# Designing a nanobody against ribonuclease 3

The target is the RNase III domain of *Gloeobacter violaceus* ribonuclease 3: LRRFAARFALSEPEALSWELLHRALIHPSWSAQEGGEDNDRLEFLGDEILRLLAAEFLYRADPELTVGEMTAVRSVLVSDVALAELAEGYDLGEFLVVGRSASGDERGRITRLADGFEAVIGALYLSTG

The starting nanobody, numbered sequentially along its chain, is: QVQLQESGGGLVQPGGSLRLSCAASGFTFEGSLVSWVRQAPGEGREWVSSIIWSRGYTYYADSVKGRFTIARDNVKNTLYLLMDSLKSDDTAVYYCARIDLLEFSPLSWGQGTQVTVSS

Predicted starting complex, target first:
């Protein structure tokens, strides 16, 4: 867990809520089998935060970007595939806790990685917020 | 320092084909979202296509879907746009642009290459 967190929080590691970060890594397939909390609510929050951050980034990146350009690029930046690629860059898959039946499907794996990444973003936001 | 250079533009008849290239120097495209954007005379810029470099997933504007193909070459660190079935509406300066996904660094632009489709 700490190895994973070090990849995200180099600038402000003291602000991290380790409990929220741990929760972000628990997929609903695990909690459905074992009980307890999972990343579902953090994923919901993280989805909105990522959309905001992508829009803010694009707004600041070039004042001459058109709204059409911003909309198109944002949709790619927050797509499940893009988020799964980001998640793999941080080795998120090594840290996700998933239920027994969920571990074999590649299409489902992309979705789980994307959801986990959104949940981690949600946890980081609440920790630093 | 960070430089993108487009090439491959030119004059072509309707229905023709061109291949554009965008070479990077001073950095690698790995970990980036790389895009083609075009600007017709007197108009605003229009997004054309994007690729997520690491896994090669591609995205296209509806206006070019099925006619254009975005592609990468990891060895040459070069982005391509293969344009088929060209129309006069495709006449524009084509730019490549890059975003580092992990750092969200400033957007990098190339200088552009002119594509003219006329009979």
């Amino acid at each position: 867990l700490r190895r994973f967190a070090a990849r995200f929080a180099l600038s402000e590691p003291e602000a991290l809520s380790w409990e929220l970060l741990h929760r972000a890594l628990i997929h609903p397939s695990w909690s459905a089998q074992e009980g307890g909390e999972d990343n579902d609510r953090l994923e919901f929050l993280g989805d909105e935060i990522l959309r905001l951050l992508a829009a803010e980034f694009l707004y600041r990146a070039d004042p001459e970007l058109t709204v059409g350009e911003m909309t198109a690029v944002r949709s790619v930046l927050v797509s499940d595939v893009a988020l799964a690629e980001l998640a793999e860059g941080y080795d998120l898959g090594e840290f996700l806790v998933v239920g027994r039946s969920a571990s074999g499907d590649e299409r489902g794996r992309i979705t789980r990685l994307a959801d986990g990444f959104e949940a981690v973003i949600g946890a980081l936001y609440l920790s630093t917020g | 320092q960070v430089q993108l250079q487009e090439s491959g533009g030119g004059l072509v008849q309707p229905g023709g084909s061109l291949r554009l290239s965008c070479a990077a120097s001073g950095f690698t495209f790995e970990g980036s979202l790389v895009s083609w954007v075009r600007q017709a005379p007197g108009e605003g810029r229009e997004w054309v296509s994007s690729i997520i470099w690491s896994r090669g997933y591609t995205y296209y504007a509806d206006s070019v879907k099925g006619r254009f193909t975005i592609a990468r070459d990891n060895v040459k660190n070069t982005l391509y746009l293969l344009m088929d079935s060209l129309k006069s509406d495709d006449t524009a300066v084509y730019y490549c642009a890059r975003i580092d996904l992990l750092e969200f660094s400033p957007l990098s632009w190339g200088q552009g290459t002119q594509v003219t489709v006329s009979s």

All structures and binding outcomes here are computational predictions, and none has been measured.

## L33A/F104M

Suppose L33A/F104M is introduced into the binder. What happens to its binding?

It probably weakens. The binder's Leu33 in CDR1 shrinks to alanine, and Phe104 in CDR3 trades its ring for a flexible chain. Neither this variant nor the starting design is placed reliably on the target, so contacts cannot explain the loss.

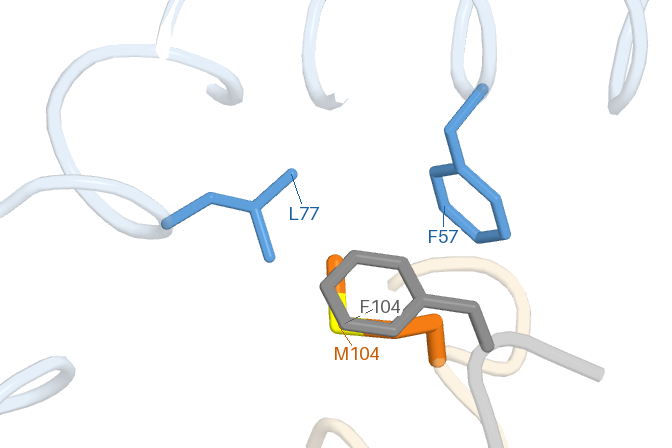
F104M is shown with target Phe57 and Leu77, with the old side chain gray, the new one orange and the target's residues blue. These views use one predicted model apiece and draw its polar contacts as dashes; the text goes by what most predictions agree on, which may be fewer bonds.

## S54Y/Y57F/Y59G

Does S54Y/Y57F/Y59G damage binding to the target?

It does; predicted binding suffers relative to the start. In the binder's CDR2, position 54 gains a ring, 57 loses a hydroxyl and 59 loses its side chain. With the pose uncertain, the cause stays open.

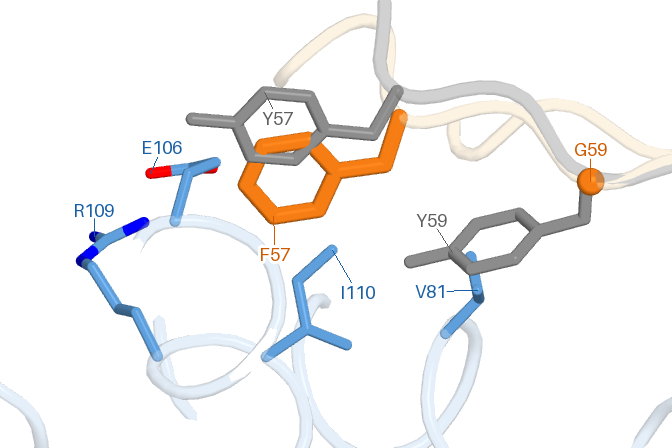
Y57F and Y59G appear with target Val81, Glu106, Arg109 and Ile110, with the old binder laid onto the new pose.

## F29M/V34L/F104L

Is it true, as a colleague thinks, that F29M/V34L/F104L binds more poorly than the best design so far?

No, predicted binding is comparable. These CDR1 and CDR3 changes all exchange one hydrophobic side chain for another, and no dependable pose emerges. The starting design stays.

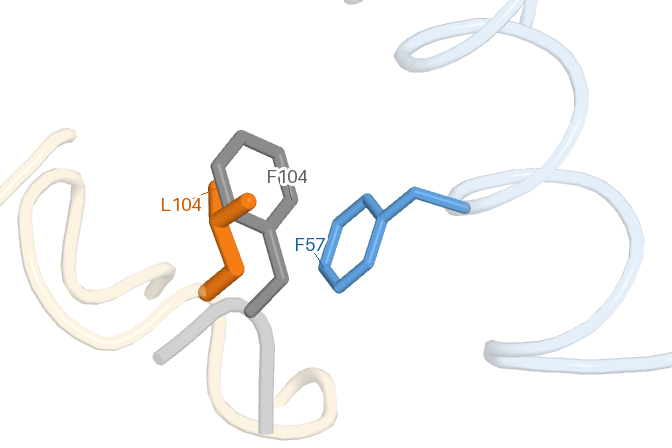
F104L is drawn with target Phe57.

## R55E/L102R

Would the binder bind better or worse after R55E/L102R?

Neither; it is expected to be similar, and the changes are not kept. This variant does have a definite pose, in which binder Arg102 forms a salt bridge with target Glu85. Binder Glu55 rests against target Val81 but lies near the like charges of Glu85 and Glu88, so repulsion may offset the attraction.

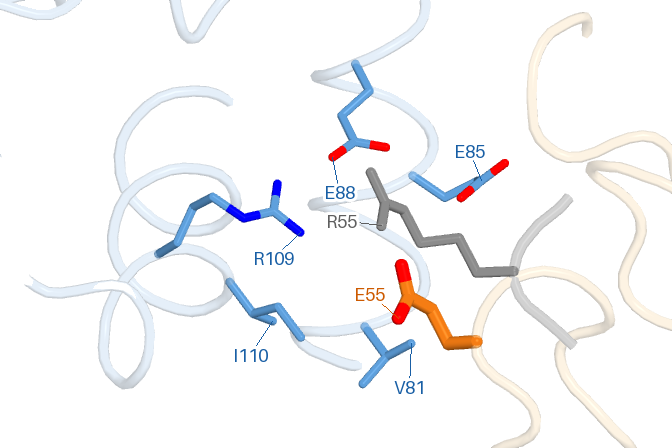
R55E is shown with target Val81, Glu85, Glu88, Arg109 and Ile110.

## R55N/Y57K/Y59L

If we make R55N/Y57K/Y59L, do we lose affinity?

Yes, predicted affinity falls below that of the start. The binder's CDR2 loses two aromatic rings, and its positive charge moves from 55 to 57. There is no trustworthy pose to show which matters.

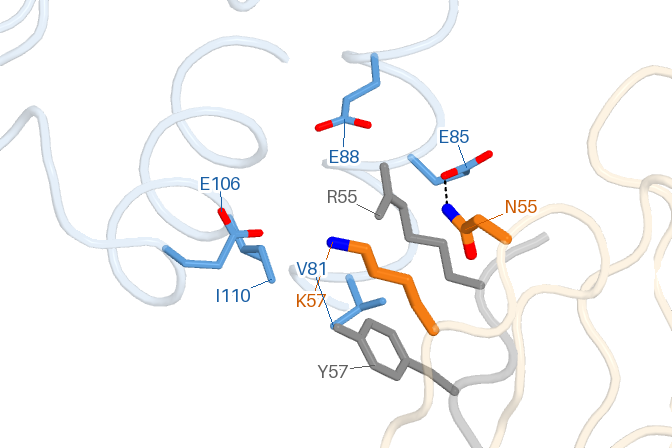
R55N and Y57K appear with target Val81, Glu85, Glu88, Glu106 and Ile110.

## L102A/F104L/S105D

Does L102A/F104L/S105D affect how the binder binds the target?

It doesn't appear to in the predictions, so the starting design stays. CDR3 loses hydrophobic bulk and gains a negative charge, while its placement remains unresolved.

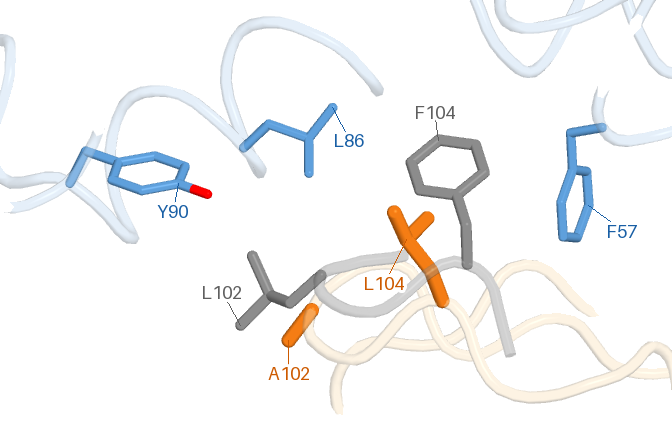
L102A and F104L are drawn with target Phe57, Leu86 and Tyr90.

## E30S/R55L

Suppose the binder receives E30S/R55L. How does its binding respond?

It is predicted to weaken. CDR1 loses a negative charge and CDR2 a positive one, but the modelled complex is too uncertain to supply a reason.

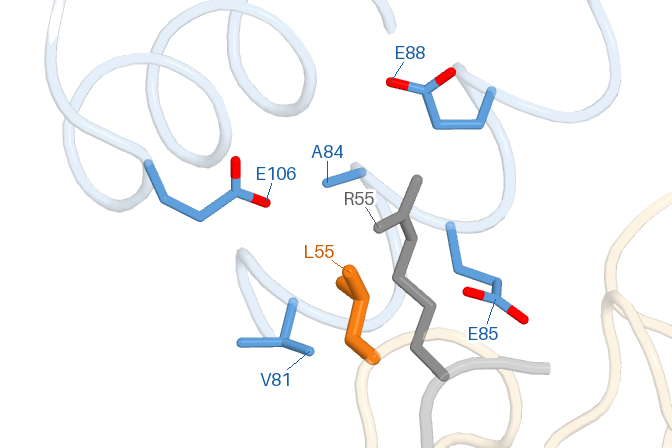
R55L is shown with target Val81, Ala84, Glu85, Glu88 and Glu106.

## L33V/Y57S/F104M

Does L33V/Y57S/F104M harm binding?

It does; computed binding suffers compared with the start. Each of the binder's three loops gets a smaller side chain, and there are no reliable contacts to interpret.

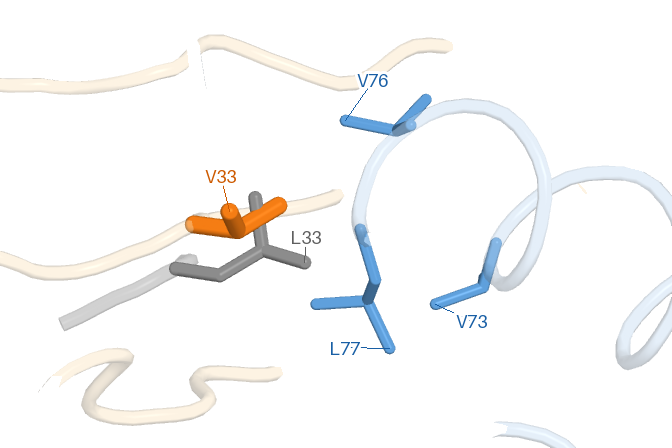
L33V appears with target Val73, Val76 and Leu77.

## I99W/L107K

A colleague expects I99W/L107K to bind more poorly than the best design so far. Is that so?

Yes, the prediction agrees. Two aliphatic CDR3 residues give way to a bulky tryptophan and a charged lysine. Either size or charge could be responsible, but the pose is too doubtful to tell.

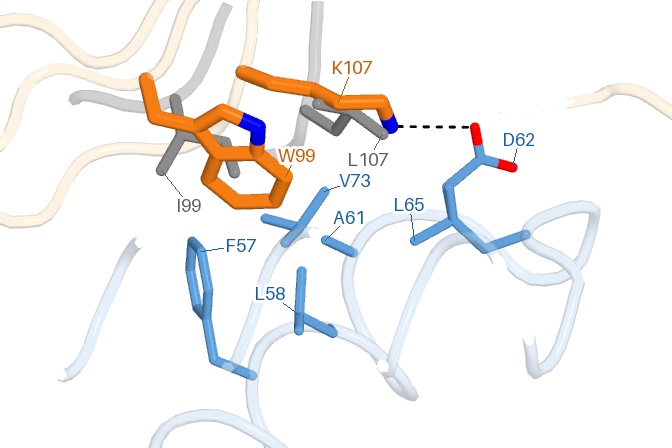
I99W and L107K are drawn with target Phe57, Leu58, Ala61, Asp62, Leu65 and Val73.

## S54Y/F104L

Would binding be better or worse after S54Y/F104L?

Worse, according to the prediction. The binder gains a ring in CDR2 and loses one in CDR3 without settling into a clear pose, which leaves the decline unexplained.

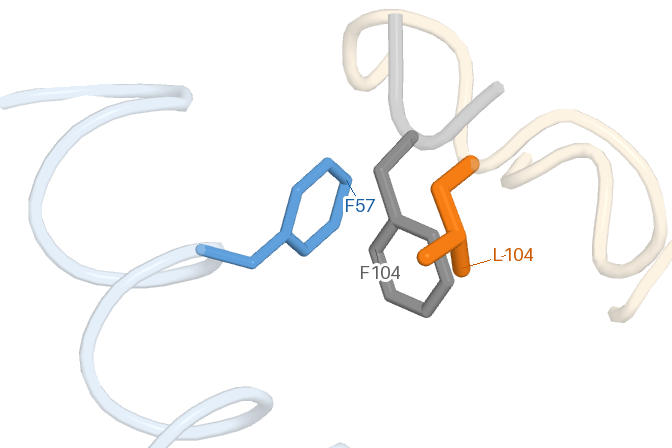
F104L is shown with target Phe57.

## F104L/S105E

Do we lose affinity by making F104L/S105E?

No, predicted affinity is kept, though the starting design remains the best so far. As in the earlier step containing S105D, an acidic residue beside binder Leu104 brings neither a net gain nor a convincing pose.

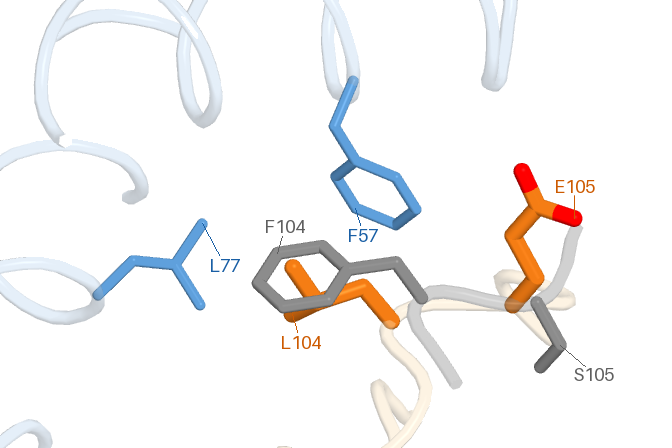
F104L and S105E appear with target Phe57 and Leu77.

## Y57S/L102H

Does Y57S/L102H have any effect on binding?

It seems to: predicted binding improves, and both changes are carried forward. The binder now adopts a defined pose, with its Ser57 against target Val81. Its His102 lies against target Glu85 and hydrogen bonds to both that residue's side chain and its backbone.

Leucine's side chain cannot make those bonds, so histidine plausibly suits this acidic spot better. Neither change is tested alone, however, so the credit belongs to the pair.

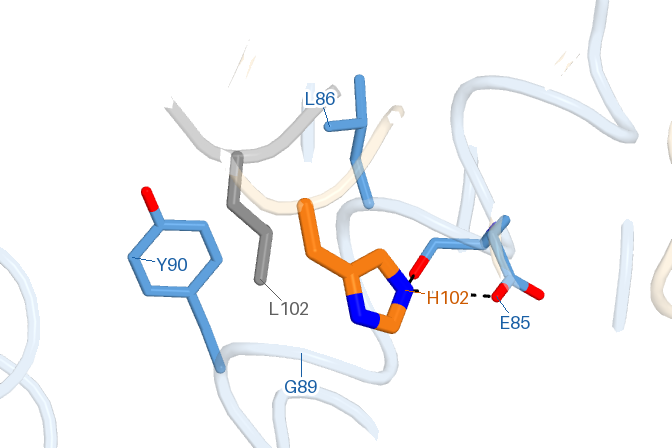
L102H is drawn with target Glu85, Leu86, Gly89 and Tyr90.

## E30N/H102R/F104L

Suppose E30N/H102R/F104L is added to this new best design. What happens to binding?

It probably weakens slightly, and the changes are dropped. Binder Arg102 forms a salt bridge with target Glu85 in place of histidine's hydrogen bonds and packing. Binder Phe104 touches target Phe57 and Leu86, whereas Leu104 reaches only Leu86. Binder position 30 makes no lasting contact either way.

Elsewhere, binder Trp109 gains contact with target Leu65, but the binder loses Arg45's packing against target Glu69, Arg55's salt bridge to Glu88 and Tyr59's hydrogen bond to Ser79. The new contacts apparently fall just short of repaying these losses.

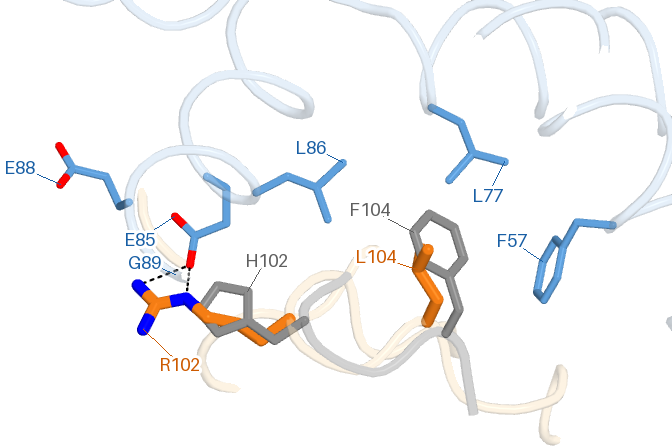
H102R and F104L are shown with target Phe57, Leu77, Glu85, Leu86, Glu88 and Gly89.

## R55Y/S105N/L107I

Does R55Y/S105N/L107I damage binding relative to the best design so far?

It doesn't; predicted binding improves, and these changes join Y57S/L102H. Binder Arg55 pairs with target Glu88 but also sits near the positive Arg109. Tyr55 gives up the salt bridge, keeps the contacts with target Val81 and Ile110, and adds Ala84 and Glu85. A broad, neutral ring may fit this patch of mixed charge better, although removing the charge is no guarantee: the earlier variants with Asn55 or Leu55 fare worse than the start.

Binder position 105 only grazes target Phe57 before and after. Binder Ile107 keeps leucine's contact with target Ala61 but loses Leu65, while framework Arg45 gains a backbone hydrogen bond to target Thr66. The share of each change is unknown.

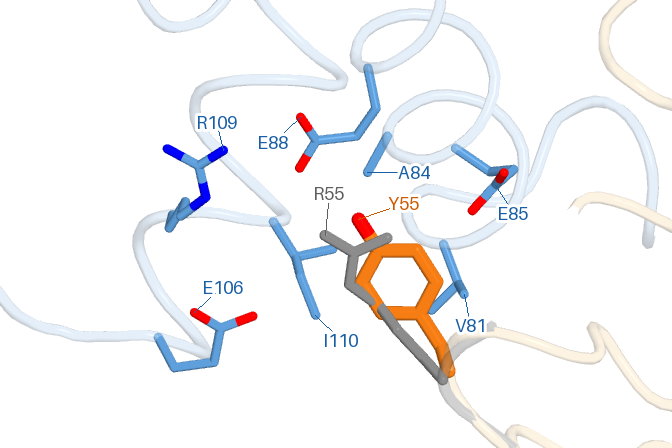
R55Y appears with target Val81, Ala84, Glu85, Glu88, Arg109 and Ile110.

## L33V/F104M/P106E

Is it true, as a colleague suspects, that L33V/F104M/P106E binds more poorly than the best design so far?

No, it is predicted to bind more strongly, and all three changes are kept. Binder Val33 holds on to target Val76 but lets go of Leu77. Binder Met104 retains target Phe57 and touches Leu77 instead of Leu86. Binder Glu106 brushes target Phe57, where proline has no steady contact.

Other binder residues gain packing too: Ile99 with target Leu77, Leu101 with Ala82 and Ile107 with Phe57. This suggests that CDR3 settles more closely onto the hydrophobic surface. L33V and F104M also occur together in an earlier losing step, so their value may depend on the surrounding sequence.

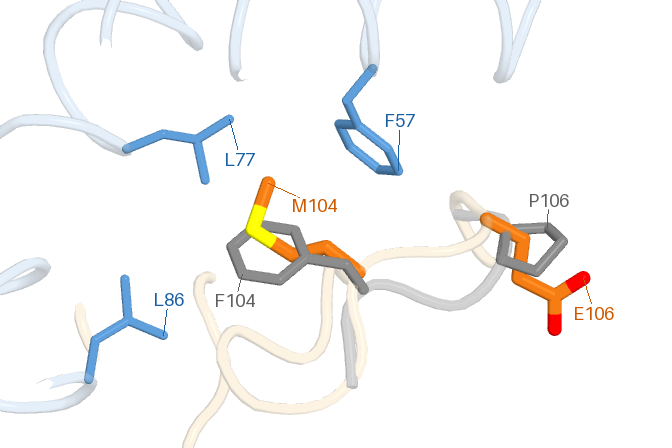
F104M and P106E are drawn with target Phe57, Leu77 and Leu86.

## L33V/R55Y/Y57S/L102H/F104M/S105N/P106E/L107I

The best design overall is: QVQLQESGGGLVQPGGSLRLSCAASGFTFEGSVVSWVRQAPGEGREWVSSIIWSYGSTYYADSVKGRFTIARDNVKNTLYLLMDSLKSDDTAVYYCARIDLHEMNEISWGQGTQVTVSS

Its predicted binding is far better than the starting design's, and its interface is modelled with moderate confidence.

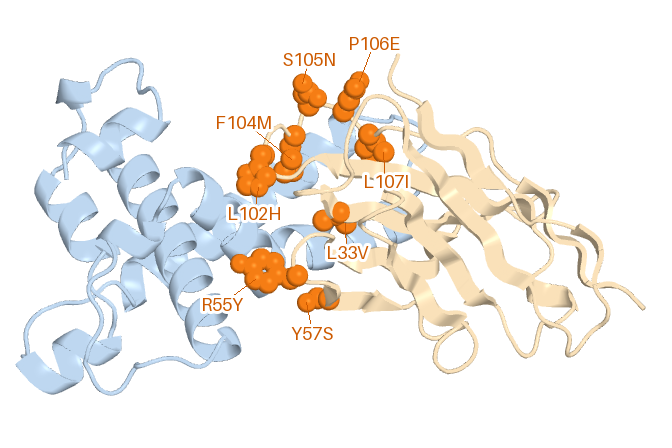
The whole final complex shows the target in pale blue and the binder in pale orange, with side chains that differ from the start as orange spheres.

## What this target wants from a binder

The predictions favor hydrophobic side chains across the target's helices. In CDR3, Ile99, Met104 and Ile107 gather around target Phe57, and Leu101 meets Ala82 and Leu86. Binder Val33, Ile52 and Tyr59 cover target Val76, while the small Ser57 sits against Val81.

Around target Glu85, they favor hydrogen bonding from binder His102 and Ser54, with a neutral aromatic ring at 55. The framework also contributes: Arg45 forms salt bridges with target Asp62 and Glu69, Trp47 lies against Glu69 and Ala72, and Trp109 touches Leu65 and hydrogen bonds to Asp62.

What to avoid is less certain, because every step combines changes. Predicted binding falls in the steps that put tyrosine at binder position 54, replace Tyr59 or introduce I99W/L107K. An acid at 55 faces like charges, and neither Arg102 nor Leu104 features in any predicted improvement.